# Reading substitutions in a minibinder against a UPF0125 protein

The starting design is a helical minibinder of 66 residues: PSVEEIIENIAYELVDEVVSNGKSPKQIARLLLRLGRKNRLSKKQIELTAVLTEQYLAQYEAEMQQ

Its target is the UPF0125 protein H8F01_17980 from Gammaproteobacteria: MADRMTVEVVYATPAQRWLREVSLPVGSTVAEAIEASGLAREVPGLVVDPARLGVFSRKVTPDQLVGEGDRVEIYRPLMLDPKEARRRRAHEG

A model of the two together, with the target as the first chain:
Amino acid sequence: MADRMTVEVVYATPAQRWLREVSLPVGSTVAEAIEASGLAREVPGLVVDPARLGVFSRKVTPDQLVGEGDRVEIYRPLMLDPKEARRRRAHEG
Amino acid sequence: PSVEEIIENIAYELVDEVVSNGKSPKQIARLLLRLGRKNRLSKKQIELTAVLTEQYLAQYEAEMQQ
């Protein structure tokens, strides 16, 4: 009867953080949580890449099940190598 | 540079400190606060930077260790 769960979906940029809480049937997937959140339609420029998703900072696939209290994270493209990126920024500034 | 560029640069620097120098979560939190204060970031901007750092680190570990 009450076979629903609450899941958070989070997206962040250097400008802003979005967080949405969604109610989903037990057995729902990461992809279904993201769709229910509406973030892809609401956030300008957000492109959900199925290869760049996480739950509590662990990479997941869109087909993976989510659980009560999970936080689904939508990631952005990573600049190549963090060490190289840091070196370039330190040199420039 | 813009505040957004500053935030992103700090996040990448913190990821590098974890990956290259093995910094602990406490060391990263202290460095974040120091860099945030140096760059006059607000509390909200520092919190945002922490979120980005965790996300970038998670992506780095998943993508670069394959």

The binder's first helix runs from target Pro14 past Arg76 to the stretch between Leu78 and Arg89. Its third helix lies across target Ala12 through Arg17 and continues past Tyr75 to the loop holding Ser57 and Lys59.

All structures and effects on binding here come from computation, with nothing measured. Each design is made from, and compared with, the best so far, called the baseline.

## Tyrosine 12 to aspartate, glutamine 55 to tyrosine

Binder Tyr12 rests against target Leu78, Ala85 and Arg89 and hydrogen-bonds to the Met79 backbone; binder Gln55 meets target Tyr75. Does this pair help, hurt or make no difference?

It hurts predicted binding, and the binder cannot be placed reliably. Aspartate may weaken the helix, or tyrosine may crowd position 55.

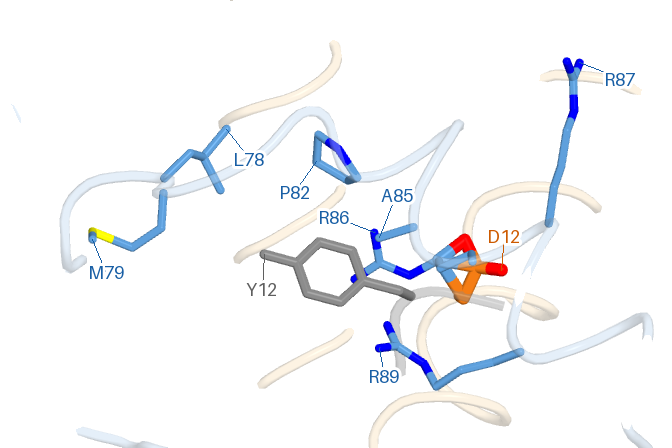
Tyrosine 12 to aspartate, with the old side chain gray, the new orange, and target residues including Leu78, Met79 and Arg89 blue. Dashes in these pictures mark polar contacts in a single prediction; the discussion ignores those that don't recur across predictions.

## Glutamate 4 to aspartate, glutamate 13 to phenylalanine, aspartate 16 to glutamate, leucine 52 to histidine

Binder Glu4 touches target Pro14 and Ala15, binder Glu13 and Asp16 pair with target Arg86, and binder Leu52 covers target Ala12 through Pro14. Is this design worth pursuing?

No, it is predicted to bind worse, with no dependable arrangement. Polar histidine may suit leucine's snug site poorly, though any of the four could be responsible.

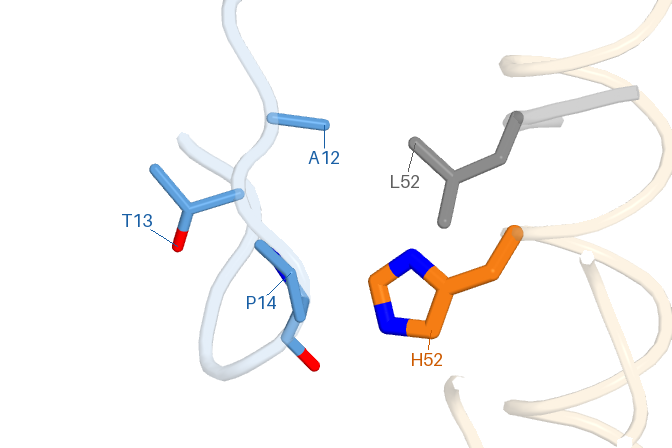
Leucine 52 to histidine beside target Ala12, Thr13 and Pro14.

## Glutamate 13 to aspartate, tyrosine 56 to phenylalanine

Binder Glu13 forms a salt bridge with target Arg86, and binder Tyr56 hydrogen-bonds to target Arg76. Which way, if any, does binding move?

Predicted binding stays about level, so the baseline stands. Asp13 pairs with target Arg86 and Arg89, Phe56 leans on target Leu78, and binder Glu63 pairs with target Lys59. These gains may offset the lost hydrogen bond.

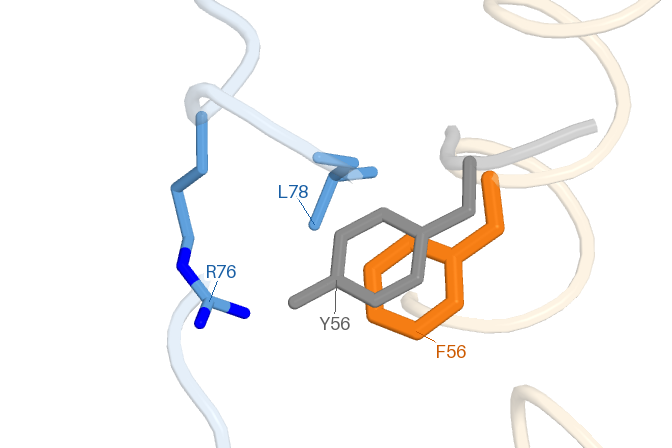
Tyrosine 56 to phenylalanine beside target Arg76 and Leu78.

## Glutamine 59 to aspartate

Binder Gln59 lies against target Tyr75 and Leu78 and hydrogen-bonds to the Arg76 backbone. Is aspartate helpful, harmful or neutral?

It is harmful in the prediction, which leaves the binder's placement uncertain. Aspartate lacks the amide's hydrogen-bond donor and probably puts charge in a partly buried spot.

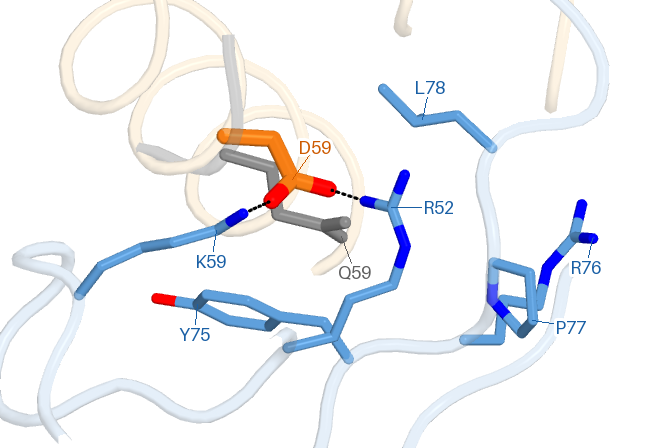
Glutamine 59 to aspartate near target Tyr75, Arg76 and Leu78.

## Valine 51 to phenylalanine, glutamate 63 to methionine

Binder Val51 contacts target Arg17, while binder Glu63 grazes target Arg52. Is this pair worth pursuing?

Yes, it is predicted to bind better and becomes the baseline. Phe51 reaches target Ala12 as well as Arg17, while Met63 only brushes target Leu80. The ring's broader coverage of the strands probably outweighs two lost contacts, binder Leu48 with target Pro14 and binder Gln55 with target Tyr75, though methionine may contribute.

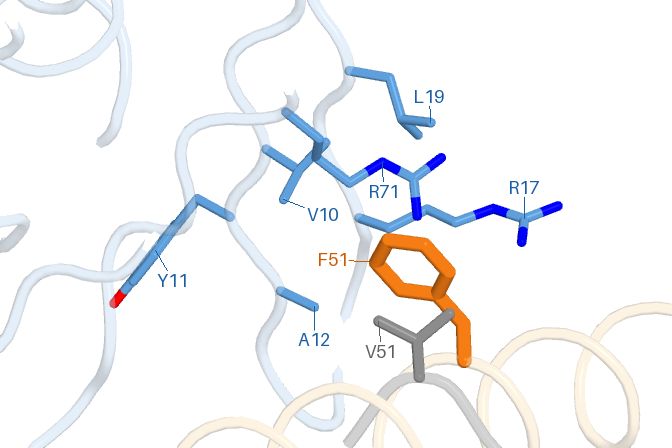
Valine 51 to phenylalanine near target Val10, Ala12 and Arg17.

## Glutamate 8 to leucine, tyrosine 60 to leucine

Binder Glu8 touches target Pro14 and forms a salt bridge with Arg76; binder Tyr60 rests on target Pro82. Does binding rise, fall or hold?

Predicted binding falls sharply, and no reliable complex emerges. Leucine cannot pair with arginine, a plausible cause, although losing the tyrosine ring may also matter.

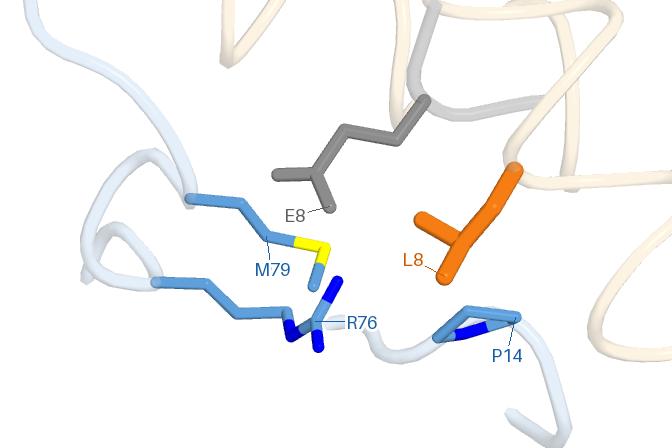
Glutamate 8 to leucine beside target Pro14, Arg76 and Met79.

## Tyrosine 12 to glycine, glutamine 59 to lysine

Both binder residues touch target Leu78 and hydrogen-bond to the target backbone, Tyr12 at Met79 and Gln59 at Arg76. Do these substitutions help, hurt or change nothing?

They hurt predicted binding badly, leaving the docking unresolved. Glycine may loosen the helix, and lysine may be unwelcome beside target Arg76.

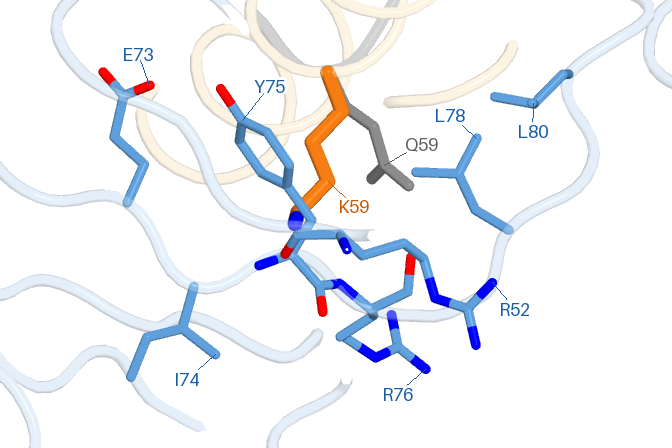
Glutamine 59 to lysine, overlaid on the earlier design's pose, near target Tyr75 and Arg76.

## Glutamate 4 to alanine, glutamine 65 to valine

Binder Glu4 lies against target Pro14 and Ala15; binder Gln65 skims target Arg58 and Lys59. Does this design merit pursuit?

No, it is expected to bind worse. Ala4 keeps only target Pro14, and Val65 makes no lasting contact. Binder Leu48 trades target Arg17 for Pro14, and other third-helix contacts appear, so the contacts give no clear explanation.

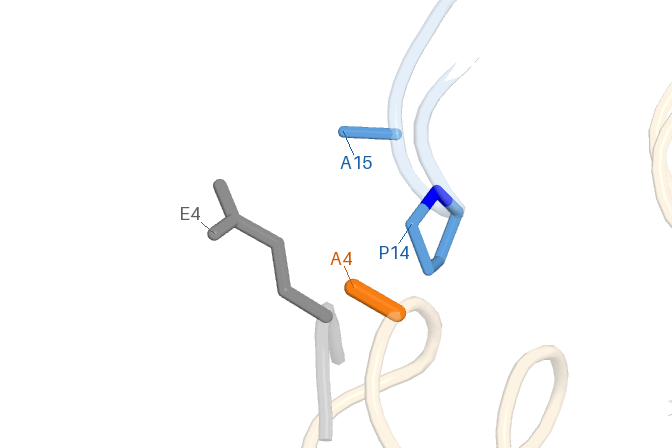
Glutamate 4 to alanine beside target Pro14 and Ala15.

## Alanine 62 to glutamate

Binder Ala62 sits against target Lys59 and Tyr75. In which direction, if any, does glutamate shift binding?

The computed shift is downward. Glu62 gains a salt bridge with target Lys59 but loses Tyr75. An exposed charge pair probably repays less than alanine's close fit, even with some added packing elsewhere.

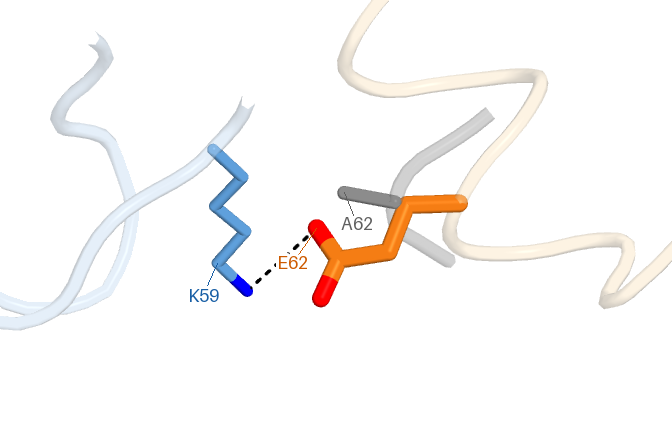
Alanine 62 to glutamate beside target Lys59, with the old binder overlaid on the new pose.

## Glutamine 59 to phenylalanine, alanine 62 to phenylalanine

Binder Gln59 and Ala62 both touch target Tyr75, and the glutamine also bonds to the target backbone. Are two rings helpful, harmful or neutral?

They are very harmful to modelled binding, and no trustworthy placement is found. The hydrogen bond becomes impossible, and bulky rings one helical turn apart may hold the helix off the target.

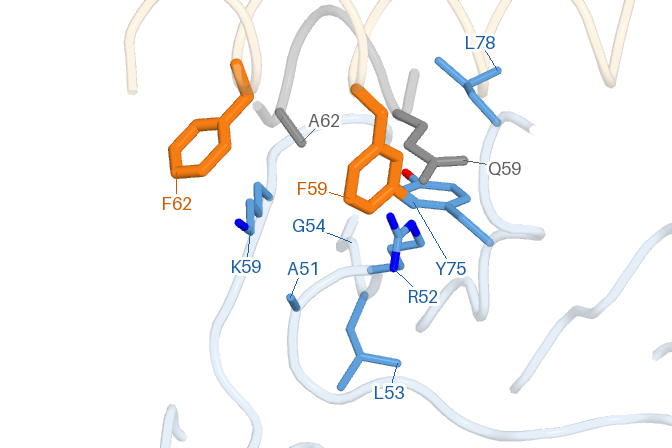
Glutamine 59 and alanine 62 to phenylalanine near target Arg52, Lys59 and Tyr75.

## Glutamate 13 to glutamine, glutamine 55 to aspartate

In this baseline, binder Glu13 has no stable partner, and binder Gln55 only grazes target Val10, Ala12, Glu73 and Tyr75. Is this pair worth taking further?

No, predicted binding is far worse and the arrangement uncertain. Aspartate is the likelier culprit, since it brings negative charge toward target Glu73 and a partly nonpolar surface.

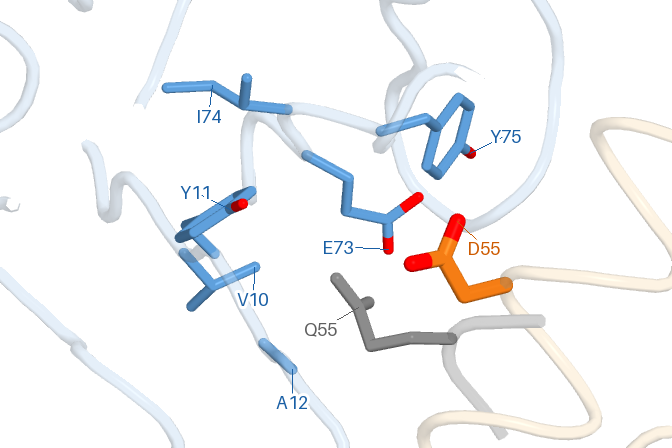
Glutamine 55 to aspartate near target Val10, Ala12 and Glu73.

## Valine 18 to alanine, glutamate 47 to alanine, phenylalanine 51 to valine, methionine 63 to glutamate

Binder Val18 has no steady target contact, and binder Glu47 and Met63 brush target Arg17 and Leu80, respectively. Binder Phe51 covers target Ala12 and Arg17. Does binding go up, down or nowhere?

It goes down in the prediction. Val51 retains only target Arg17, Glu63 grazes the target, and neither alanine engages it. Losing the ring is the simplest explanation, though it is not isolated here.

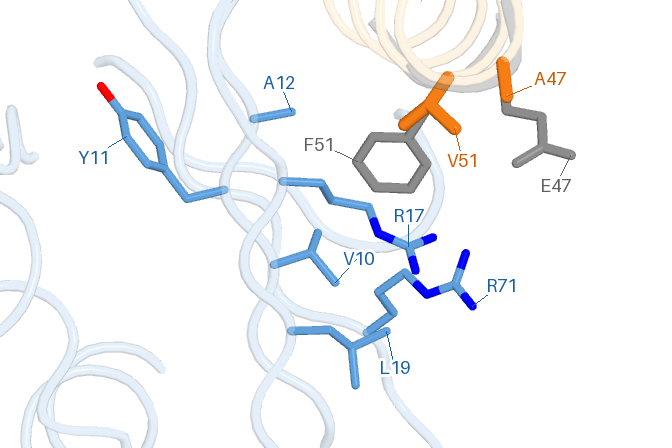
Phenylalanine 51 to valine and glutamate 47 to alanine near target Ala12 and Arg17.

## Phenylalanine 51 to leucine

Binder Phe51 lies over target Ala12 and Arg17. Does leucine help, hurt or leave binding alone?

It hurts predicted binding. Leu51 touches the same two residues, with small contact shifts elsewhere. This single substitution supports a role for phenylalanine, whose broad face probably covers the strands better than leucine or valine.

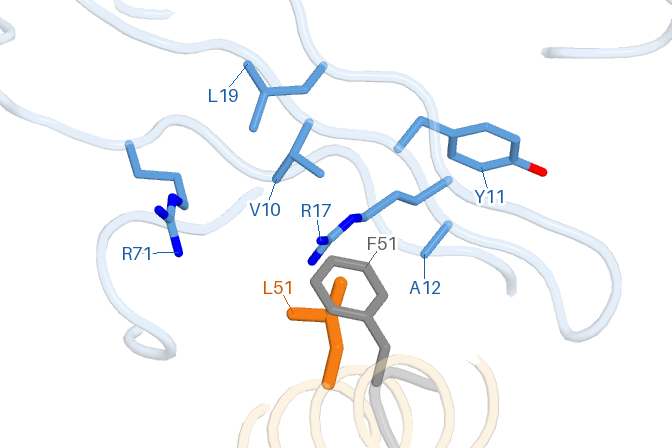
Phenylalanine 51 to leucine near target Ala12, Arg17 and Leu19.

## Glutamine 55 to tryptophan

Binder Gln55 sits loosely over target Val10, Ala12, Glu73 and Tyr75. Is tryptophan worth pursuing?

No, it is predicted to bind worse. Trp55 presses against target Tyr11, Ala12, Ile74 and Tyr75, while binder Tyr12 loses its packing against target Met79. Despite its added contacts, the large ring may disturb how the binder sits.

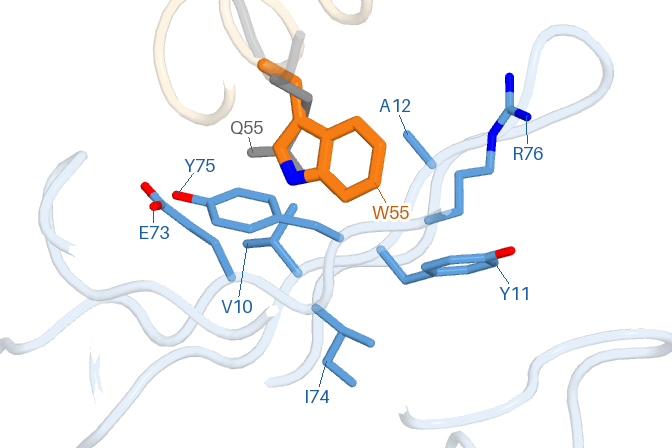
Glutamine 55 to tryptophan near target Tyr11, Ala12, Ile74 and Tyr75.

## Glutamate 8 to isoleucine, tyrosine 12 to proline, glutamate 13 to leucine, aspartate 16 to asparagine

Binder Glu8 and Asp16 pair with target Arg76 and Arg86, respectively. Binder Tyr12 touches target Leu78, Met79 and Ala85, while binder Glu13 is unengaged. Which way, if any, does binding move?

Computed binding drops steeply, with no settled placement. Both salt bridges lose their acids, and proline probably disrupts the first helix; these effects cannot be separated.

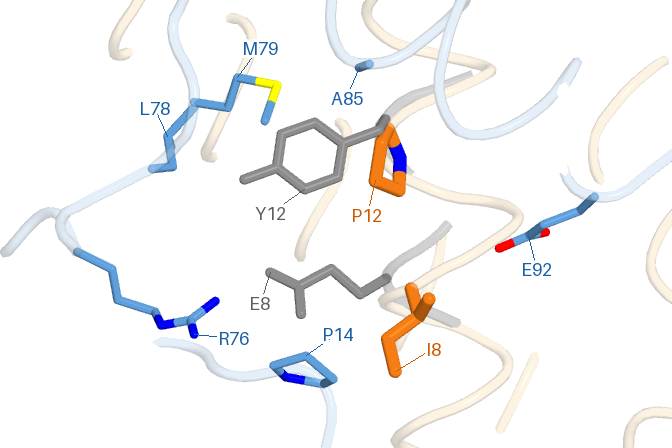
Tyrosine 12 to proline and glutamate 8 to isoleucine, overlaid on the earlier design's pose, near target Pro14, Arg76 and Leu78.

## Glutamine 55 to leucine

Binder Gln55 makes only glancing contact with target Val10, Ala12, Glu73 and Tyr75. Is leucine helpful, harmful or neutral?

It helps predicted binding greatly, and this design becomes the baseline. Leu55 settles against target Tyr11, Ala12 and Glu73. Binder Phe51 also reaches target Val10, and binder Glu54 forms a salt bridge with target Arg71. Leucine seems to fill the site without aspartate's charge or an aromatic ring's bulk.

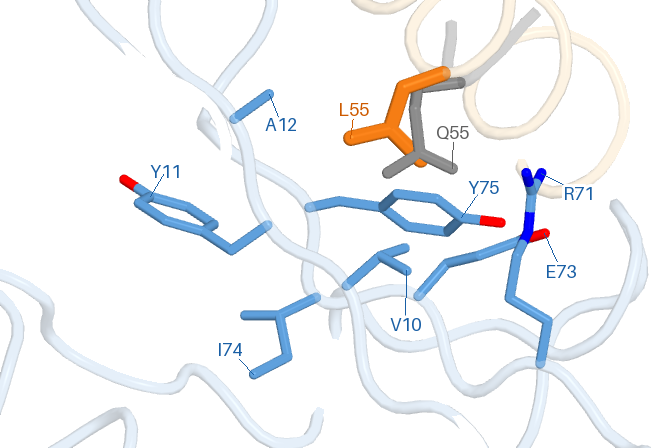
Glutamine 55 to leucine near target Tyr11, Ala12, Arg71 and Glu73.

## Glutamate 8 to leucine, valine 15 to leucine, glutamine 59 to tryptophan, methionine 64 to phenylalanine

Binder Glu8 and Gln59 hold target Arg76 by its side chain and backbone, respectively; binder Val15 and Met64 lack steady target contacts. Is this design worth pursuing?

No, it is expected to bind far worse. Leu8 still touches target Pro14, and Trp59 target Tyr75 and Leu78, while Leu15 and Phe64 add little. Both polar links are gone, suggesting that nonpolar packing cannot replace them.

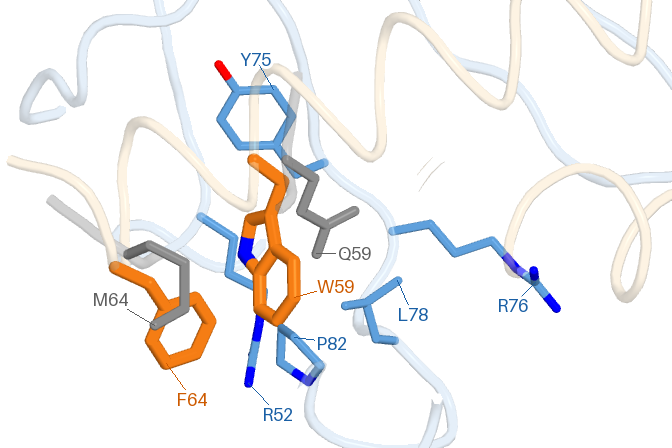
Glutamine 59 to tryptophan and methionine 64 to phenylalanine, with target Tyr75, Arg76 and Leu78.

## Tyrosine 12 to isoleucine, proline 25 to lysine

Binder Tyr12 touches target Leu78 and bonds to the Met79 backbone; binder Pro25, in the second helix, has no lasting target contact. Does binding rise, fall or hold?

Predicted binding rises, and both substitutions enter the baseline. Neither new residue steadily touches the target. Binder Tyr56 gains target Leu80 and binder Met63 gains target Arg52, while binder Gln59 loses target Leu78.

These contacts do not clearly explain the gain. Tyr12 is evidently dispensable here, so any harm from aspartate, glycine or proline there may reflect their poor fit in a helix.

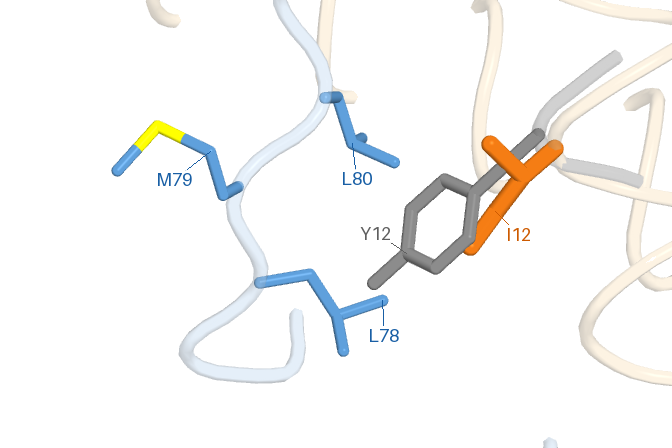
Tyrosine 12 to isoleucine, with target Leu78, Met79 and Leu80.

## Serine 20 to threonine, tyrosine 56 to methionine, glutamine 59 to asparagine, glutamate 61 to lysine

Binder Ser20 brushes target Pro82. Binder Tyr56 and Gln59 hydrogen-bond to target Arg76 and touch Leu80, and binder Glu61 hydrogen-bonds to target Ser57. Does this set help, hurt or change nothing?

It helps predicted binding, and all four are kept. Asn59 preserves the backbone bond to target Arg76 and touches Tyr75 and Leu78. Lys61 stays against target Ser57 without the hydrogen bond, Met56 grazes target Leu78, and Thr20 is unengaged.

Binder Leu55 gains target Val10, and binder Ala58 gains target Tyr75. The shorter amide may let the helix sit closer, but no substitution can be credited alone.

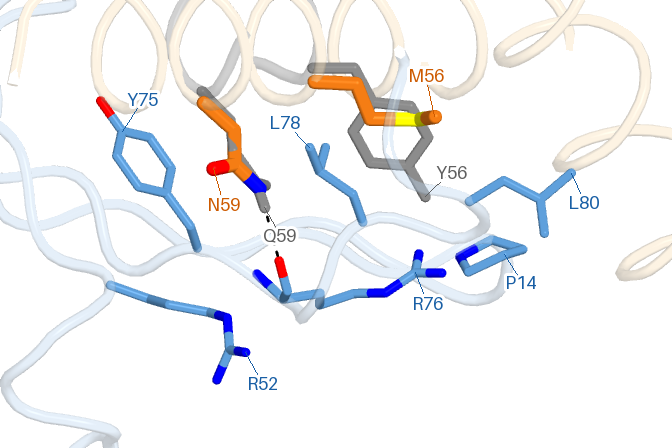
Glutamine 59 to asparagine and tyrosine 56 to methionine near target Tyr75, Arg76 and Leu78.

## What this target wants from a binder

That last design is the best overall, with a confidently modelled interface and far better predicted binding than the start: PSVEEIIENIAIELVDEVVTNGKSKKQIARLLLRLGRKNRLSKKQIELTAFLTELMLANYKAMMQQ

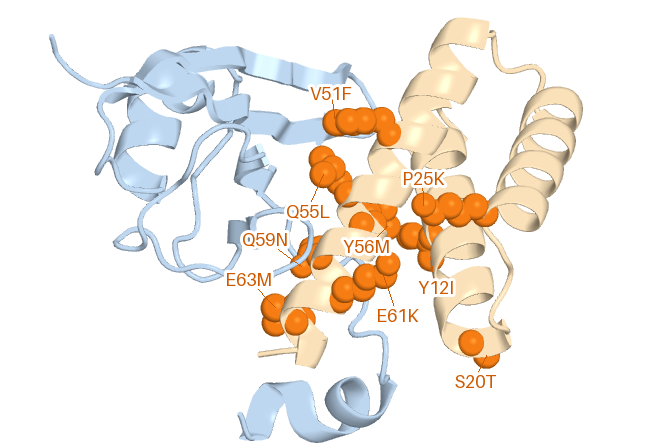
The final complex, with the target pale blue, the binder pale orange, and side chains that differ from the start as orange spheres.

The predictions favor a third helix that lays well-sized nonpolar side chains on the target's strands. Phenylalanine suits binder position 51, over target Val10, Ala12, Arg17 and Leu19, and leucine suits 55, over target Val10 through Ala12 and Glu73. Binder Leu48 and Leu52, with Glu4 and Ile7, surround the target's Pro14 loop, while the small binder residues Ala58 and Ala62 fit against target Ser57 and Tyr75.

They also favor a few precise polar links: a neutral amide at binder position 59 for the backbone of target Arg76, and probably glutamate at 8 for its side chain, although Glu8 is never changed alone. Binder Glu54 adds a salt bridge to target Arg71. The first helix's original contacts with target Leu78 through Arg89 appear dispensable.

The predictions argue against smaller side chains at binder position 51, tryptophan at 55, aspartate at 59 and glutamate at 62. Less certainly, because the evidence comes from combined substitutions, they disfavor aspartate at 55, lysine or aromatic rings at 59, and helix-weakening residues at 12.